# Designing a nanobody against dynein axonemal light chain 4

A protein surface that mixes hydrophobic and charged side chains poses a double problem: a binder must cover the greasy groups without stranding charges away from water. The site considered here, on pig dynein axonemal light chain 4, was such a surface. All structures and binding outcomes below were predicted by computation, and none came from an experiment.

Target sequence: MGETEGKKDEADYKRLQTFPLVRHSDMPEEMRVETMELCVTACEKFSNNNESAAKMIKETMDKKFGSSWHVVIGEGFGFEITHEVKNLLYLYFGGTLAVCVWKCS

Starting nanobody: QVQLQESGGGLVQAGGSLRLSCTTSGFTSSIEVLSWFRQAPGEEREFVGAIFVLINRTDYADSVKGRFTISRDNAKNTFYLQMNSLKTEDTAVYYCAAGGYNDYVDPDDPYYVYWGQGTQVTVSS

In silico complex, binder last:
Amino acid sequence: MGETEGKKDEADYKRLQTFPLVRHSDMPEEMRVETMELCVTACEKFSNNNESAAKMIKETMDKKFGSSWHVVIGEGFGFEITHEVKNLLYLYFGGTLAVCVWKCS
Amino acid sequence: QVQLQESGGGLVQAGGSLRLSCTTSGFTSSIEVLSWFRQAPGEEREFVGAIFVLINRTDYADSVKGRFTISRDNAKNTFYLQMNSLKTEDTAVYYCAAGGYNDYVDPDDPYYVYWGQGTQVTVSS
Repeated sequence: MGETEGKKDEADYKRLQTFPLVRHSDMPEEMRVETMELCVTACEKFSNNNESAAKMIKETMDKKFGSSWHVVIGEGFGFEITHEVKNLLYLYFGGTLAVCVWKCS
Repeated sequence: QVQLQESGGGLVQAGGSLRLSCTTSGFTSSIEVLSWFRQAPGEEREFVGAIFVLINRTDYADSVKGRFTISRDNAKNTFYLQMNSLKTEDTAVYYCAAGGYNDYVDPDDPYYVYWGQGTQVTVSS
């Protein structure tokens, strides 16, 4: 039985990265799916404006799941946050764009 | 240890059908994407389709939409590529792949992909 190590080929790799992938989440499954779909919608709608995408995500999450939600979208920076248990979603878009959504009152 | 194994390839006449299987084992991280690629001799490897496990959504290359369908076993150890209305252009080695997030592969680009060894599909006219 052959074994294939995780290898990044430029063409294959880019195709698989076109969808958001979860870096880390403790959300229940239904909530995670809804939140991921919202993130996709917001980032597609505001593909050149991360601040507008983040605002849409935050406002929608506040309405659906209660306040207060926080959102960071970007590349090339570090952050550290505290979140309420079962209220974190951290994902990557397009292999480079981080989207982190969390609740903290 | 991570393993992917394809099966179900073979020779089929144009217009026919085949079902490929991919069995996965040894993953310590959650698999987020299960996918099929293919490669004909002398060509680059080509995306066929994927299922995004965490949101249960599928995506297919335009060349196979409506003819190919990806599905999973409830146990999540096996996924399938159902190929209908096969054409001679579909002749290739088909590879399954599984991917997800893993910092250890590349912290600048933490997406990983593990590949099977491939199974030959030959469509004769």

Residues are numbered sequentially along each chain, not by an antibody scheme. Each mutant was compared with the parent sequence, meaning the best design up to that point. The first parent had no reliably modelled position on the target.

## D59M, Y101F and Y111E

With these three replacements, predicted binding was diminished. They removed a charge from CDR2 and, in CDR3, removed a hydroxyl and exchanged an aromatic ring for an acid. Neither design docked convincingly, so no contacts could explain the loss, and the parent sequence was kept.

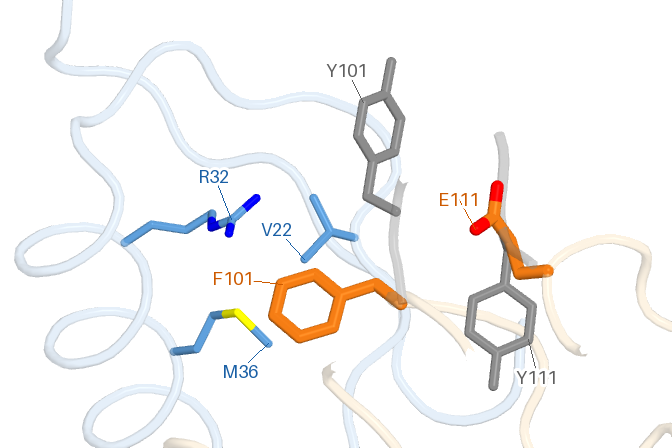
Y101F and Y111E near target V22, R32 and M36, with the old binder laid onto the new pose, old side chains in gray, new ones in orange and target residues in blue. Throughout, dashed lines are the polar contacts of just the one model drawn; some don't hold up in repeat predictions, and the text doesn't count them.

## E32Q and D109R

Engineered into the parent sequence, E32Q and D109R loosened computed binding. One neutralized an acid in CDR1, and the other reversed a charge in CDR3. The binder's placement remained uncertain and the cause unknown. The pair was dropped.

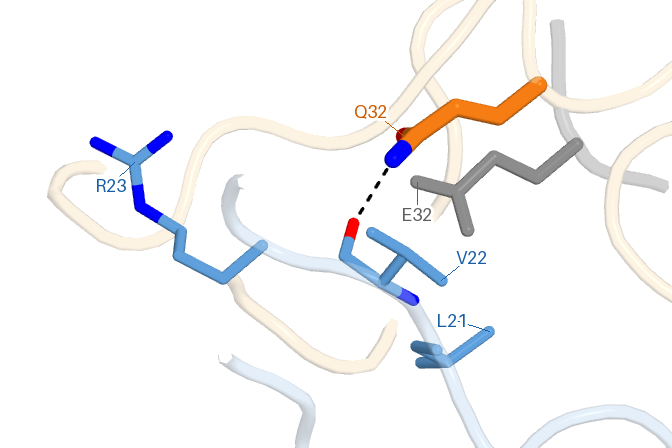
E32Q beside target L21, V22 and R23.

## F52H, I55V and Y101Q

Predicted affinity for this mutant was probably compromised. All three replacements, two in CDR2 and one in CDR3, reduced hydrophobic character, but no dependable complex linked that change to the outcome. The starting sequence remained the parent.

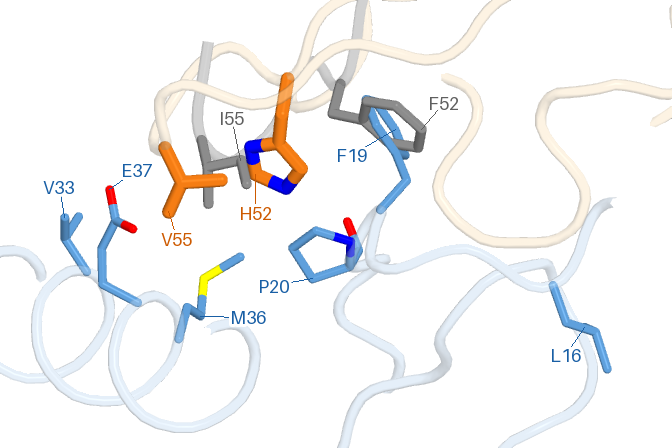
F52H and I55V with target L16, F19, P20, V33, M36 and E37.

## D109Y and V113I

This mutant was about equal to the parent sequence in predicted binding. Trading an acid for an aromatic ring and adding one carbon elsewhere in CDR3 still gave no well-defined complex, and neither replacement was retained.

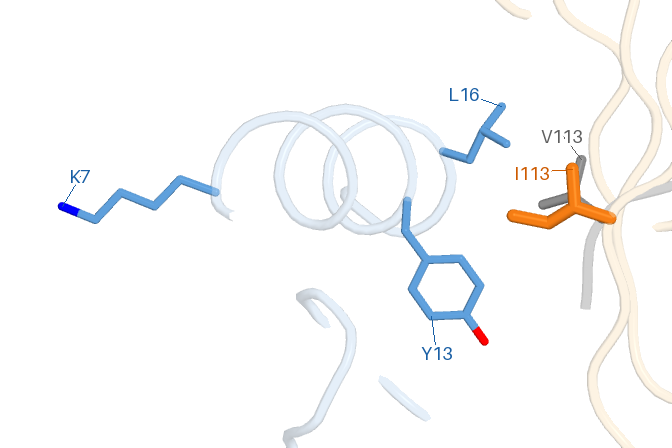
V113I near target K7, Y13 and L16.

## E32Q, G99L and Y111F

In the presence of these replacements, predicted binding was greatly enhanced, and a well-defined complex emerged. In CDR1, Q32 lay against target L21 and V22 and hydrogen-bonded to the V22 backbone. In CDR3, L99 met target Y13, L16 and L21, while F111 contacted target Y13, L21, V22 and Y92.

Leucine supplied a hydrophobic side chain where glycine had none, and together with phenylalanine it plausibly shielded this greasy patch from water. No single replacement could be credited, and E32Q had already appeared in a weaker mutant. All three entered the parent sequence.

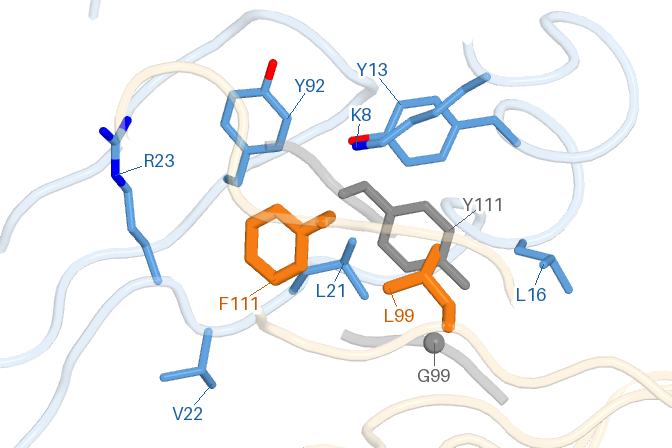
Y111F and G99L among target Y13, L16, L21, V22 and Y92.

## Q32F, V33L and L99I

Introducing these replacements sharply loosened modelled binding. In the parent, Q32 had bonded to the target backbone, binder V33 had touched target L16, and L99 had covered the hydrophobic patch. The mutant could no longer be placed reliably. Phenylalanine cannot make glutamine's side-chain hydrogen bond, and isoleucine branches closer to the backbone than leucine, so either polarity or shape might have been responsible. The mutant was discarded.

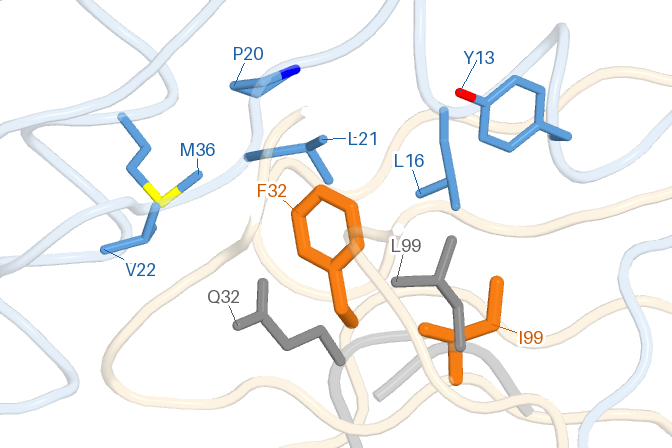
Q32F and L99I with target Y13, L16, L21 and V22.

## F52S and V113L

Predicted affinity for this pair was improved. In CDR2, F52 had touched target L16 and F19, whereas the smaller S52 touched only F19. In CDR3, L113 kept valine's contact with target L16 and also reached D12. Elsewhere, binder S35 and F47 gained contacts with target L16, and binder V33 with target F19. Removing a bulky ring may have let its neighbours settle closer, although the longer leucine could also have contributed. Both were carried forward.

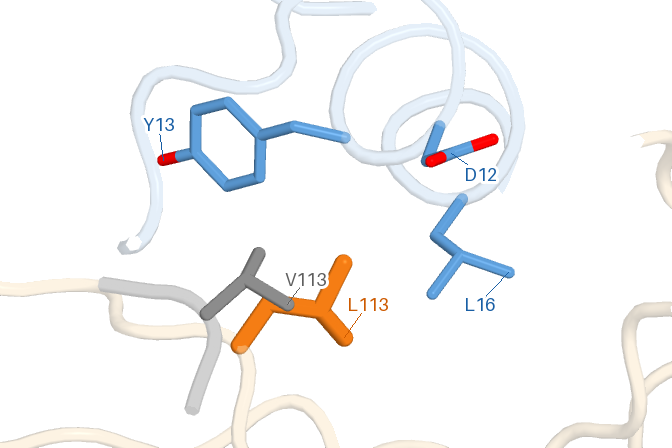
V113L beside target D12, Y13 and L16.

## V33I, D109Y and Y112A

This mutant bound about as well as the parent sequence in the prediction. Binder V33 had touched only target F19, while I33 also reached L16 and L21. In CDR3, Y109 lost aspartate's glancing contact with target Y13, and A112 lost tyrosine's contacts with target G6 and K7. Gains and losses may have cancelled, or each may have mattered little. The parent was unchanged.

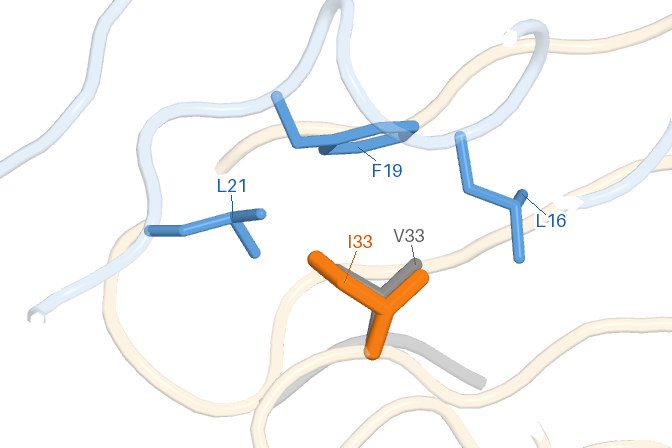
V33I with target L16, F19 and L21.

## V33I and F111Y

With V33I and F111Y present, computed binding appeared unaffected. Binder I33 added target L21 to its F19 contact. Y111 kept the ring's contacts with target Y13, L21 and Y92, and made hydrogen bonds involving target K8 and the V22 backbone. New hydrogen bonds often merely replace bonds to water, which may explain the lack of benefit. Neither replacement was adopted here.

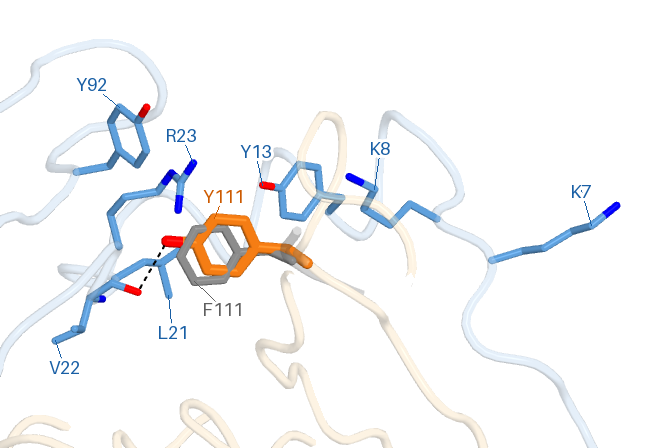
F111Y among target K8, Y13, L21, V22 and Y92.

## Q32W, L99W and F111N

Built into the parent sequence, these replacements greatly weakened predicted binding. W32 still touched target L21 and V22 but lacked the backbone hydrogen bond. W99 kept target Y13 and L16 but exchanged L21 for Q17. N111 gave up all of phenylalanine's packing, leaving a backbone hydrogen bond to target K7. Framework R45 also lost its salt bridges to target D9 and D12. Two oversized rings and a lost one probably disrupted the fit, and the mutant was rejected.

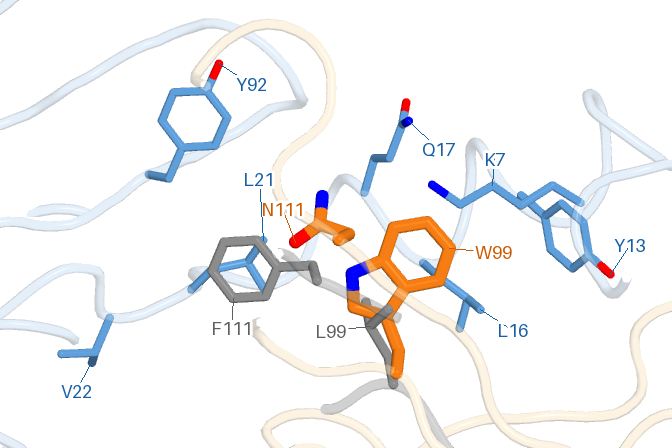
F111N and L99W with target K7, Y13, L16, Q17, L21 and Y92.

## V105D and D109R

Expected affinity for this CDR3 pair was slightly improved. Position 105 made no lasting target contact before or after. D109 had only grazed target Y13, whereas R109 formed a salt bridge with target E10. A positive charge plausibly suited this acidic stretch of helix, though its effect was not isolated, and D109R had earlier appeared in a weaker mutant that lacked a defined interface. Both replacements joined the parent sequence.

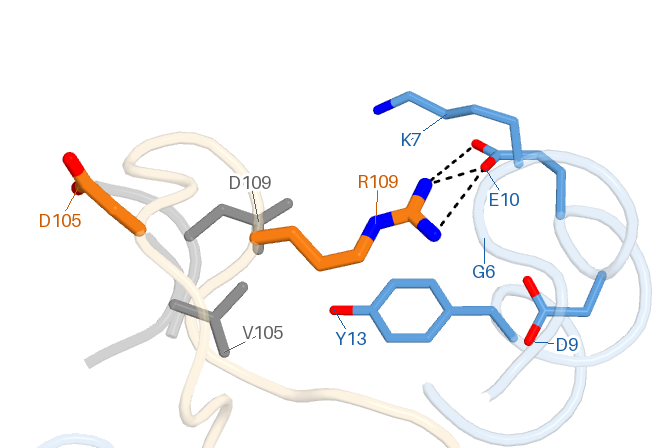
D109R and V105D with target D9, E10 and Y13.

## N56S and Y112V

This mutant was predicted to be a slightly weaker binder than the parent sequence. Before and after, position 56 in CDR2 only brushed target E37, and position 112 in CDR3 only brushed target Y13, so the direct contacts explained little. Binder F37 and L113 both lost contact with target L16, suggesting an indirect cost. The parent was kept.

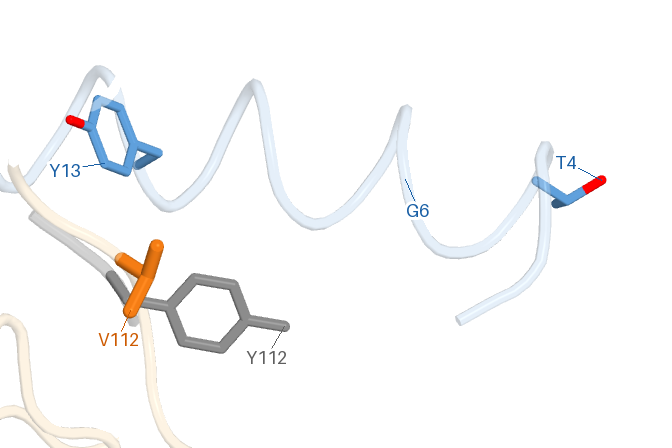
Y112V near target T4, G6 and Y13.

## Q32A and D59Y

In the presence of Q32A and D59Y, modelled binding was greatly diminished. A32 scarcely reached target L21 and lost the hydrogen bond to the V22 backbone. In CDR2, Y59 kept contact with target F19 and added P20, but forfeited aspartate's salt bridge to target R15. The whole binder shifted. The two polar links may have held it in register, although their contributions could not be separated. Both replacements were discarded.

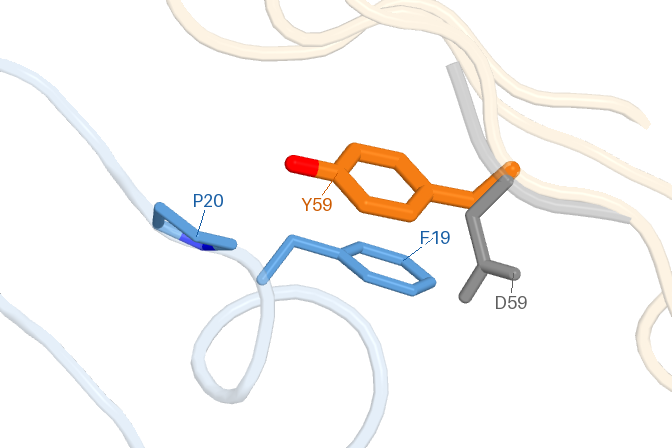
D59Y beside target F19 and P20, with the old binder laid onto the new pose.

## Y101E and R109N

Engineered into the parent sequence, these CDR3 replacements preserved predicted binding. Y101 had hydrogen-bonded to the backbone of target V22, and R109 had paired with target E10, while neither new residue held a steady contact. Those interactions were apparently dispensable, or were offset by new contacts from binder E44 and R45 to target K8. The parent stayed as it was.

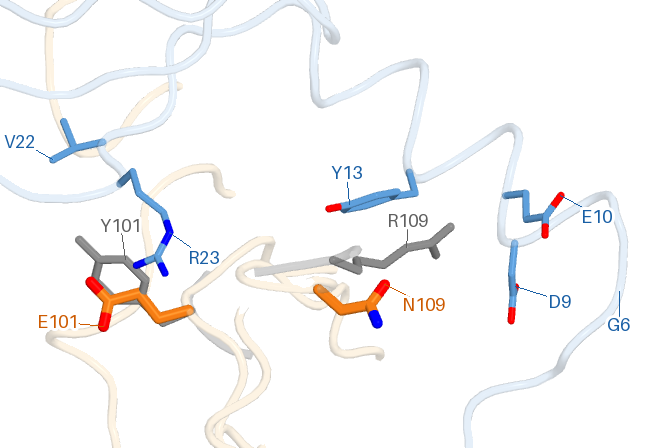
Y101E and R109N with target E10, Y13, V22 and R23.

## V33I, S52V and D103P

Computed affinity for this mutant was slightly improved. Binder I33 added target L21 to its F19 contact, and V52 offered F19 a nonpolar side chain in place of serine. Position 103 in CDR3 had no steady target contact in either form. Nearby, binder F47 gained target F19, while binder L54 traded target V22 for target R32 and V33. Better coverage of F19 was a plausible cause. Since V33I had twice appeared in neutral mutants, it could not take the credit alone. All three were retained.

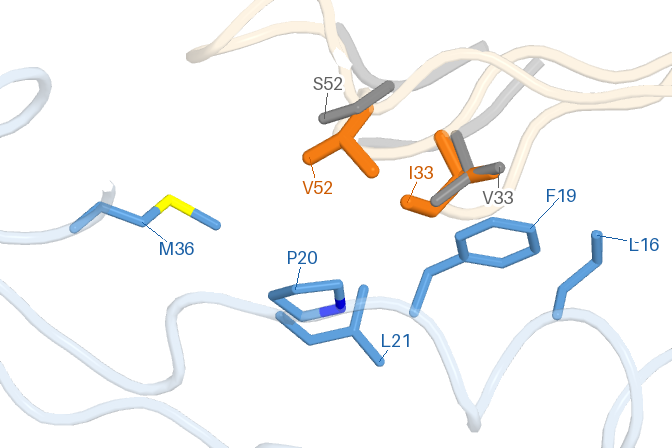
V33I and S52V with target L16, F19, P20, L21 and M36.

## What the predictions favored

The best design carried E32Q, V33I, F52V, G99L, D103P, V105D, D109R, Y111F and V113L. It had a confidently modelled interface and was predicted to bind far better than the start.

Final sequence: QVQLQESGGGLVQAGGSLRLSCTTSGFTSSIQILSWFRQAPGEEREFVGAIVVLINRTDYADSVKGRFTISRDNAKNTFYLQMNSLKTEDTAVYYCAALGYNPYDDPDRPFYLYWGQGTQVTVSS

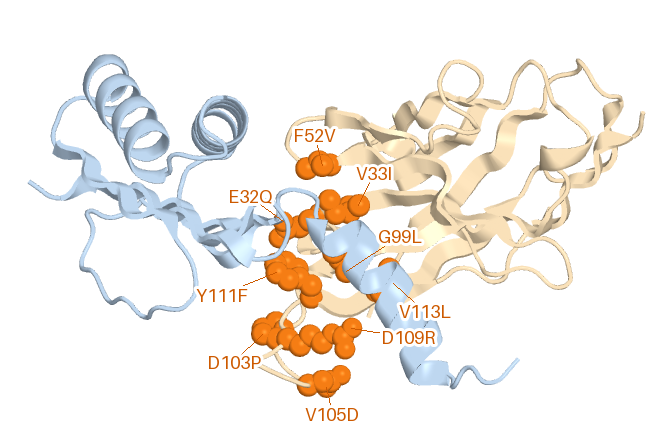
The whole final complex, with the target in pale blue, the binder in pale orange and side chains that differ from the start as orange spheres.

The predictions favored well-fitted hydrophobic cover for target Y13, L16, F19 and L21. On the binder, that meant leucine at 99, an aromatic ring at 111 (phenylalanine or tyrosine), and modest aliphatic side chains at 33, 52 and 113, supported by framework F37 and F47. Binder L54 and I55 extended the cover to target V33 and M36.

Around this core, the favored designs kept matched polar partners: glutamine at 32 for the backbone of target V22, aspartate at 59 for target R15, and arginine at 45 for target D9 and D12. Binder positions 101 and 109 were more forgiving. The changes to avoid, each seen only in combination, were removing the amide at 32 or the acid at 59, reshaping or enlarging the leucine at 99, and replacing the ring at 111 with a small polar or acidic side chain.